# Reading a minibinder interface on an ArsR/SmtB transcription factor

The surface in question runs across helices and neighboring strands of an ArsR/SmtB family transcription factor from Agrobacterium. It mixes lysines and arginines with small polar residues and a few hydrophobic side chains. A 93-residue minibinder covers it, mainly with its second helix.

Target sequence, possibly one domain of the protein: MPKYSFDPLLAADLVDALANCQRFKIVSMLRDGEMDVKSITAELDMAQSAVSQHLKKLRDTKVLKTRRDAQTIFYSVANRSAITLIDAAVEAMSSPPTTPSVMFGPHLPKALMEPLVTRA

Starting binder: PTFLELPERATRLADEYEEPLIDVRTMFEIVDYDRERRAAAGEGGPDEVSPEMLRELIAVMDEHDPALRRRLSEESFAEYRRIRELLRELAAQ

Predicted starting complex, target first:
Amino acid sequence: MPKYSFDPLLAADLVDALANCQRFKIVSMLRDGEMDVKSITAELDMAQSAVSQHLKKLRDTKVLKTRRDAQTIFYSVANRSAITLIDAAVEAMSSPPTTPSVMFGPHLPKALMEPLVTRA
Amino acid sequence: PTFLELPERATRLADEYEEPLIDVRTMFEIVDYDRERRAAAGEGGPDEVSPEMLRELIAVMDEHDPALRRRLSEESFAEYRRIRELLRELAAQ
């Protein structure tokens, strides 16, 4: 059983790990399974030497984990909260800002609520 | 010396200790990817590695040298240093 709902320092570290477009892309690519280092490198549009630095950052922050099979190293998501955070970011960027509802109250319960409530 | 035997030698070190060697092995795989890509494009021979990639791999190995000195056995650390020296020789060609 978890001892608490969240740790602010761990949450900040997770956000920081994903606050780079290349690391965001790496974690997104690994959503549904593992990839070997050569496959990850082939998918990134960046200097190849810098890929190792991003992978190190993601491993150090426990977002990714590795598995060895002989000479091959596979990367996969260790902390699924990273995927949840990516999904939330994508949702936020895709949705228009929500207009605040100031009519939410117990004044008149009946017909005045329906036009606003049915907009979903 | 050739680059092609060095990834396997680095892999054997990982049997003793993994964490800093994961970075080193990751960089080896990236360098090997670049070698394969260049060979397929006709930009180099099958065991030819760009000097830029060799220098970057050496830099990663330099970064981890103090941690691996503490963590590896004397024999394994000597092999780590030997591999890096061979990479330096290749980069000097």

All structures and binding effects here are computed and would need confirming by experiment. Each variant is compared with the parent, the best design up to that point.

## I30T and Y33F

With I30T and Y33F in helix 2, predicted affinity falls sharply. In the parent, I30 nestles among the target's V37, Q48, V51 and S52, while Y33 lies against K38, T41, A42 and Q48. The variant has no reliable pose. Threonine is smaller and more polar than isoleucine, and phenylalanine lacks tyrosine's hydroxyl, so either could be responsible.

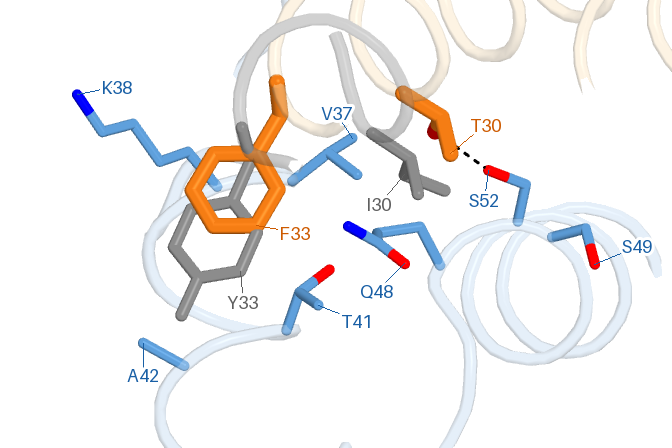
I30T and Y33F near target V37, K38, Q48 and S52, with old side chains gray, new ones orange and target residues blue. The close-ups each come from a single predicted structure, whose polar contacts are dashed; the discussion ignores those that don't recur across predictions.

## E36I

E36I, further along helix 2, brings a large predicted loss. The glutamate forms a salt bridge with the target's K38, which isoleucine cannot do. The binding mode becomes uncertain, suggesting that this charge pair helps anchor the helix.

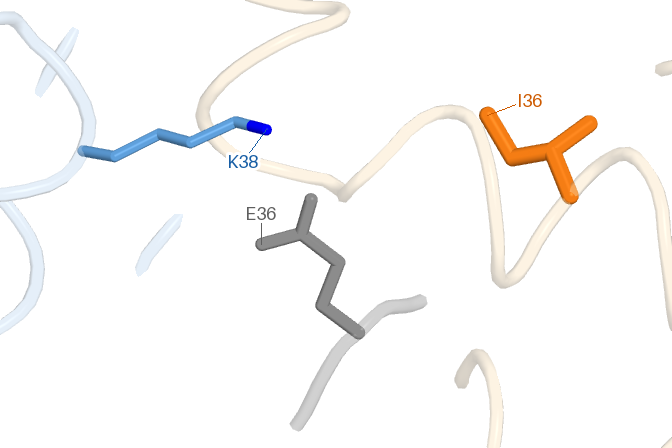
E36I beside target K38, overlaid on the parent's pose.

## E19D and D34W

Predicted binding is much weaker with E19D and D34W. E19, in the loop before helix 2, pairs with the target's R59, and D34 in the helix rests against Q48. The shorter acid may fall short of the arginine, or tryptophan may crowd the glutamine; no dependable complex emerges to distinguish these.

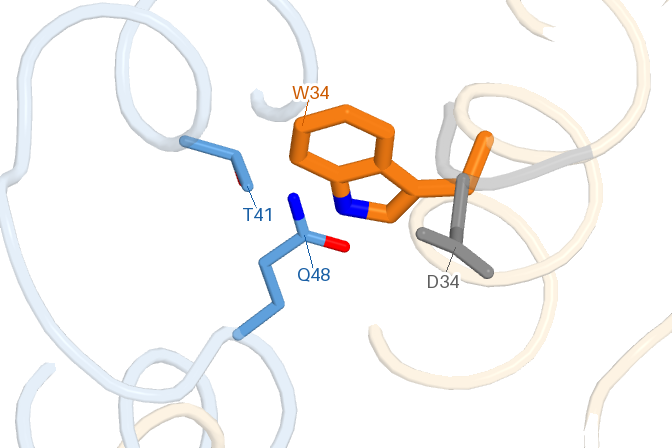
D34W near target T41 and Q48, overlaid on the parent's pose.

## P7Q and H64Q

The calculation favors P7Q in helix 1 combined with H64Q in helix 3. Q7 grazes the target's Q71, where proline made no consistent contact, and position 64 brushes K56 both before and after. The binder's R25 also loses its hydrogen bond to the Q71 backbone. These contacts do not explain the gain, but both mutations enter the parent.

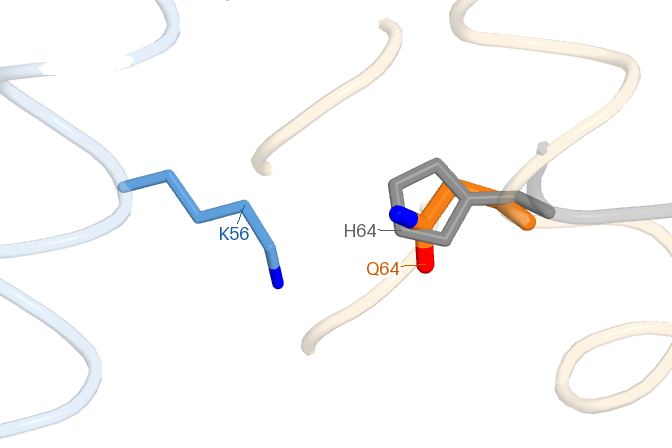
H64Q beside target K56.

## I22M and D23R

I22M with D23R, early in helix 2, is strongly disfavored by the calculation. I22 leans on the target's R59, and D23 forms salt bridges with K56 and R59. The variant finds no convincing pose. Placing arginine between positive residues plausibly causes repulsion, though methionine may contribute too.

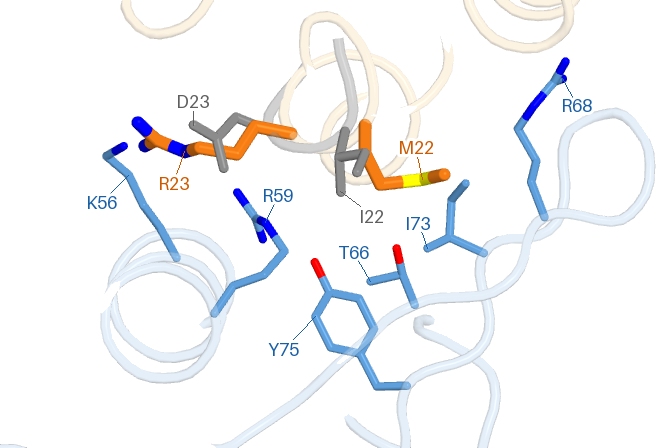
I22M and D23R near target K56, R59 and T66, overlaid on the parent's pose.

## I22H

I22H alone is expected to reduce affinity greatly. Isoleucine offers a branched, greasy surface to the target's R59, whose side chain is partly hydrocarbon. With histidine the docking is uncertain, and a flat, polar ring is probably a poor substitute.

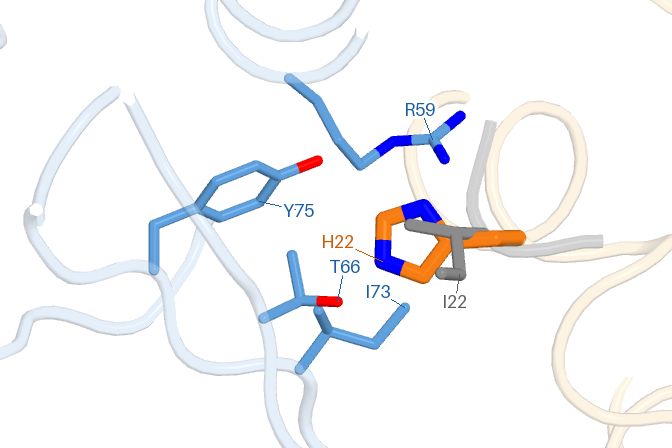
I22H among target R59, T66, I73 and Y75.

## Q7P and Q64A

Predicted affinity falls when Q7P restores the proline and Q64A shortens position 64. Position 7 still skims the target's Q71, but alanine gives up the faint contact with K56. The parent's glutamines look useful as a pair, although their separate roles remain unresolved.

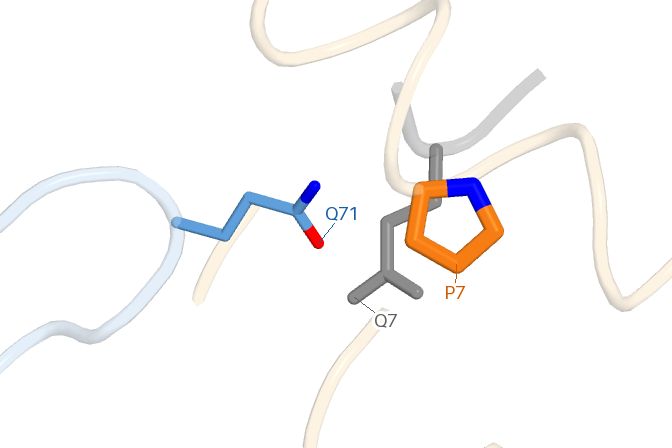
Q7P beside target Q71.

## E36Y and E56Q

Combining E36Y with E56Q produces a steep predicted loss. Tyrosine removes the charge that pairs with the target's K38, while glutamine neutralizes a helix 3 residue lying against S49. No pose is well defined. The earlier E36I result makes the missing salt bridge a likely cause, without clearing E56Q.

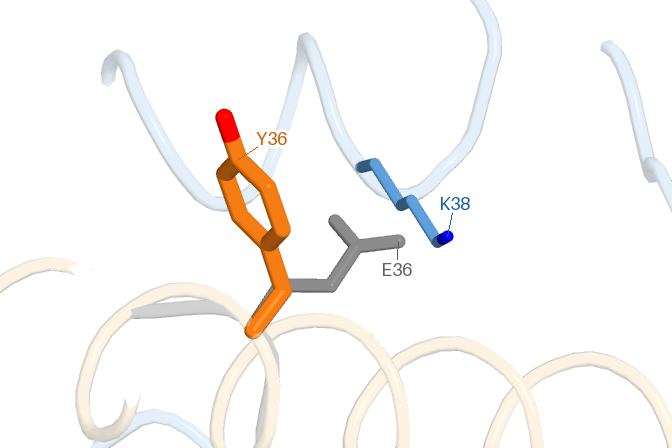
E36Y beside target K38, overlaid on the parent's pose.

## I22E and D23Y

For I22E plus D23Y, predicted binding is far weaker. An acid replaces the hydrophobic contact with the target's R59, and tyrosine removes the charge that engages K56 and R59. The complex cannot be placed reliably, so moving the acid back one position apparently does not make up for what is lost.

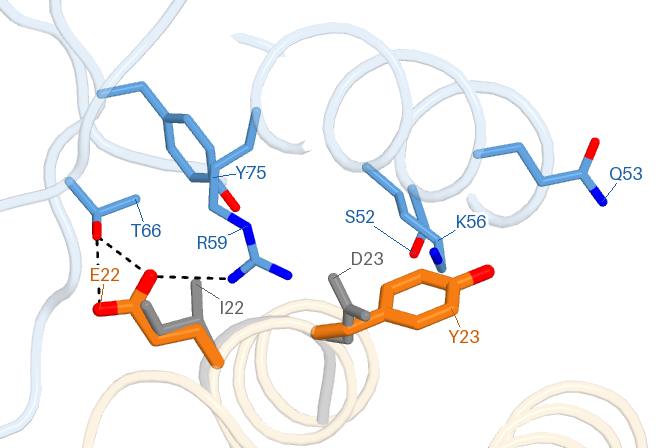
I22E and D23Y near target K56, R59, T66 and Y75.

## E56A

E56A in helix 3 is expected to enhance affinity. The glutamate presses against the target's S49, whereas alanine only just reaches it. The binder's M53 now settles against S49, and D34 loses contact with Q48. Trimming a long, charged side chain may let helix 3 sit more comfortably, and E56A is carried forward.

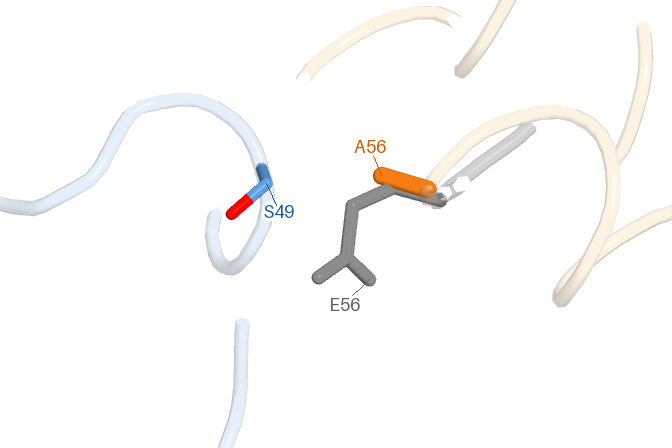
E56A beside target S49.

## Q7W and T26V

Q7W and T26V together leave predicted affinity essentially unchanged. Tryptophan makes fuller contact with the target's Q71. Valine, similar in shape to threonine, keeps the helix 2 contacts with V37, S52 and Y75 but cannot hydrogen bond to Y75.

Elsewhere, the binder's R25 and E29 gain hydrogen bonds to the target backbone at A70 and I73, respectively, while T11 loses touch with A70. Gains and losses may cancel, and the parent stays.

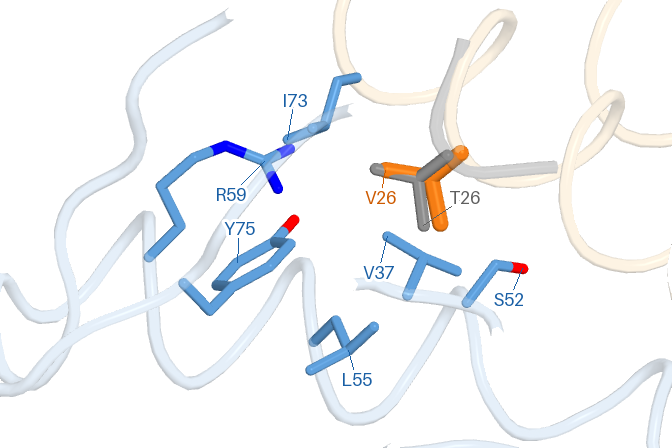
T26V among target V37, S52 and Y75.

## D32L and A56L

Predicted affinity drops steeply with D32L and A56L. In helix 2, leucine eliminates D32's salt bridge with the target's K38. At position 56 it returns bulk to a spot near S49 where alanine was favored. Either could explain why no trustworthy pose remains.

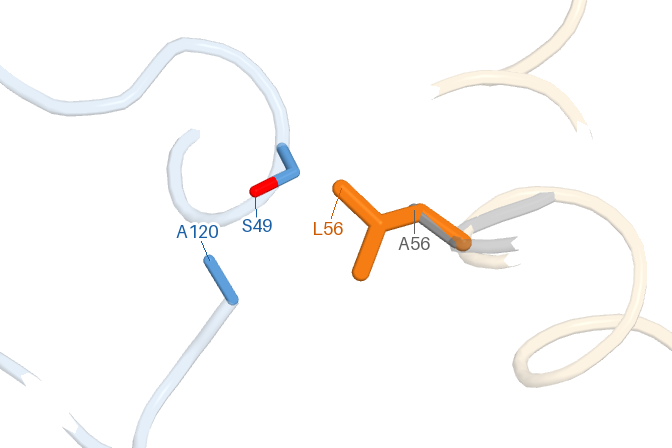
A56L with target S49 and A120, overlaid on the parent's pose.

## M27L and V60T

The pair M27L and V60T gives a large predicted loss. M27 in helix 2 rests on the target's S49, and V60 in helix 3 lightly touches S52. The variant's placement is unresolved. Branched leucine may fit less well than flexible methionine, or polar threonine may disturb packing between the binder's helices.

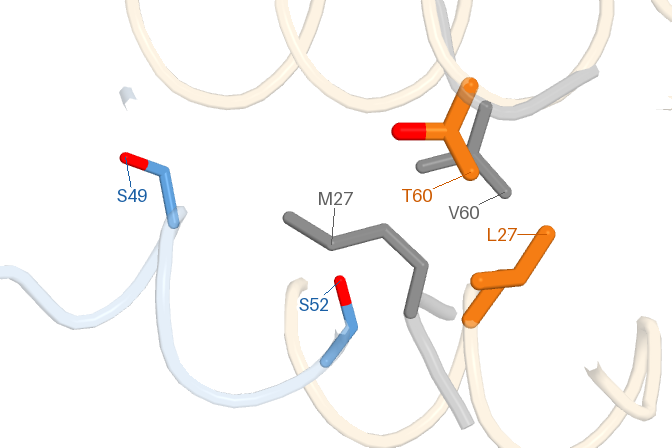
M27L and V60T near target S49 and S52, overlaid on the parent's pose.

## E29D and L72M

Predicted affinity rises with E29D in helix 2 and L72M in a loop. Position 29 contacts the target's V37 with either acid, and position 72 has no lasting target contact before or after.

The surrounding interface shifts: the binder's E18 meets R68 and I22 reaches T66, while T11, R25 and T26 lose packing against A70, R68 and S52, respectively. D23 also comes near the like-charged D60. The effect may be indirect, and both mutations join the parent.

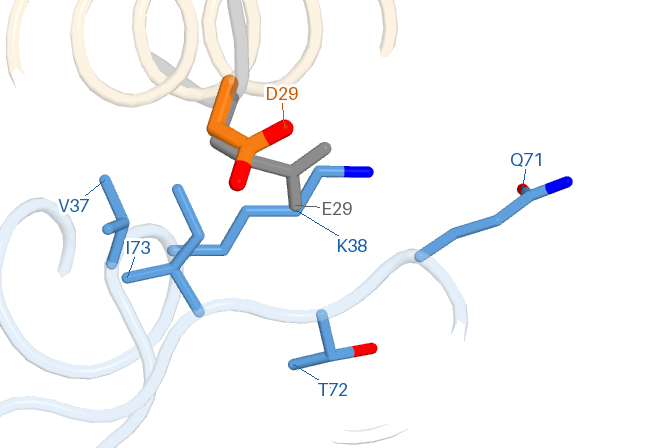
E29D near target V37, K38 and I73.

## D29E

Reverting with D29E makes no appreciable difference to predicted binding. Both acids lie against the target's V37, so their length seems unimportant here. This hints that L72M contributed to the previous gain, though the contacts do not show how. The parent keeps D29.

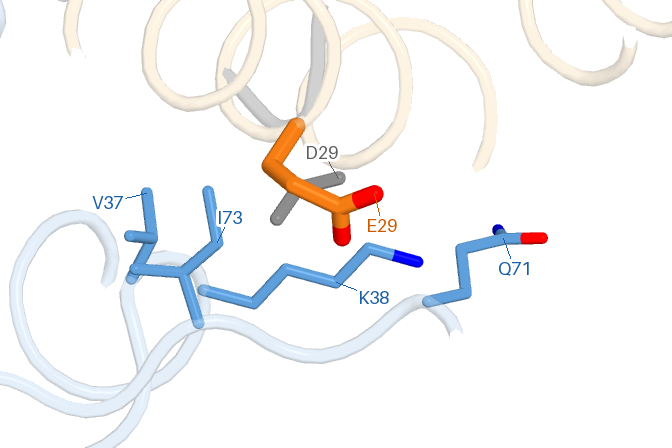
D29E near target V37, K38 and I73.

## D32W

The calculation heavily disfavors D32W. Aspartate both touches the target's K38 and pairs with its charge, whereas tryptophan holds no stable contact with the target. As with leucine at this position, hydrophobic bulk appears unable to replace the salt bridge.

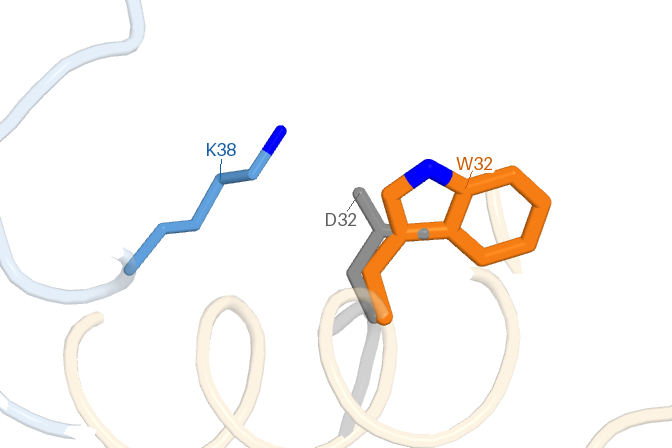
D32W beside target K38.

## The resulting design

The best design carries P7Q, E29D, E56A, H64Q and L72M. Its predicted binding is much stronger than that of the starting binder, and its interface is modelled with confidence.

Final binder: PTFLELQERATRLADEYEEPLIDVRTMFDIVDYDRERRAAAGEGGPDEVSPEMLRALIAVMDEQDPALRRRMSEESFAEYRRIRELLRELAAQ

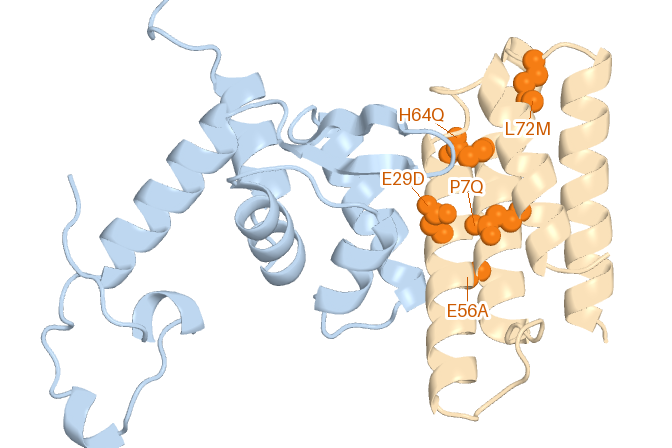
The final complex, with the target pale blue, the binder pale orange and side chains that differ from the start as orange spheres.

## What this target wants

The predictions favor acids facing the target's positive residues: binder D32 and E36 at K38, D23 at K56 and R59, and E19 at R59. Single mutations support D32 and E36 most directly. D15 also pairs with the target's R68, but is untested.

Between these charges, the models favor keeping the packing of helix 2: branched, hydrophobic I22 against R59 and T66, M27 against S49 and S52, I30 by V37 and V51, and aromatic Y33 across K38, T41, A42 and Q48. Of these, only I22 is tested alone. Position 29 accepts either acid, and position 26 tolerates valine, at least alongside Q7W.

At the margins, the calculations prefer a small residue at binder position 56, leaving M53 against the target's S49, along with the glutamine pair at 7 and 64 and possibly methionine at 72. They argue against trading the salt-bridging acids for hydrophobic or positive side chains, and against making position 22 polar.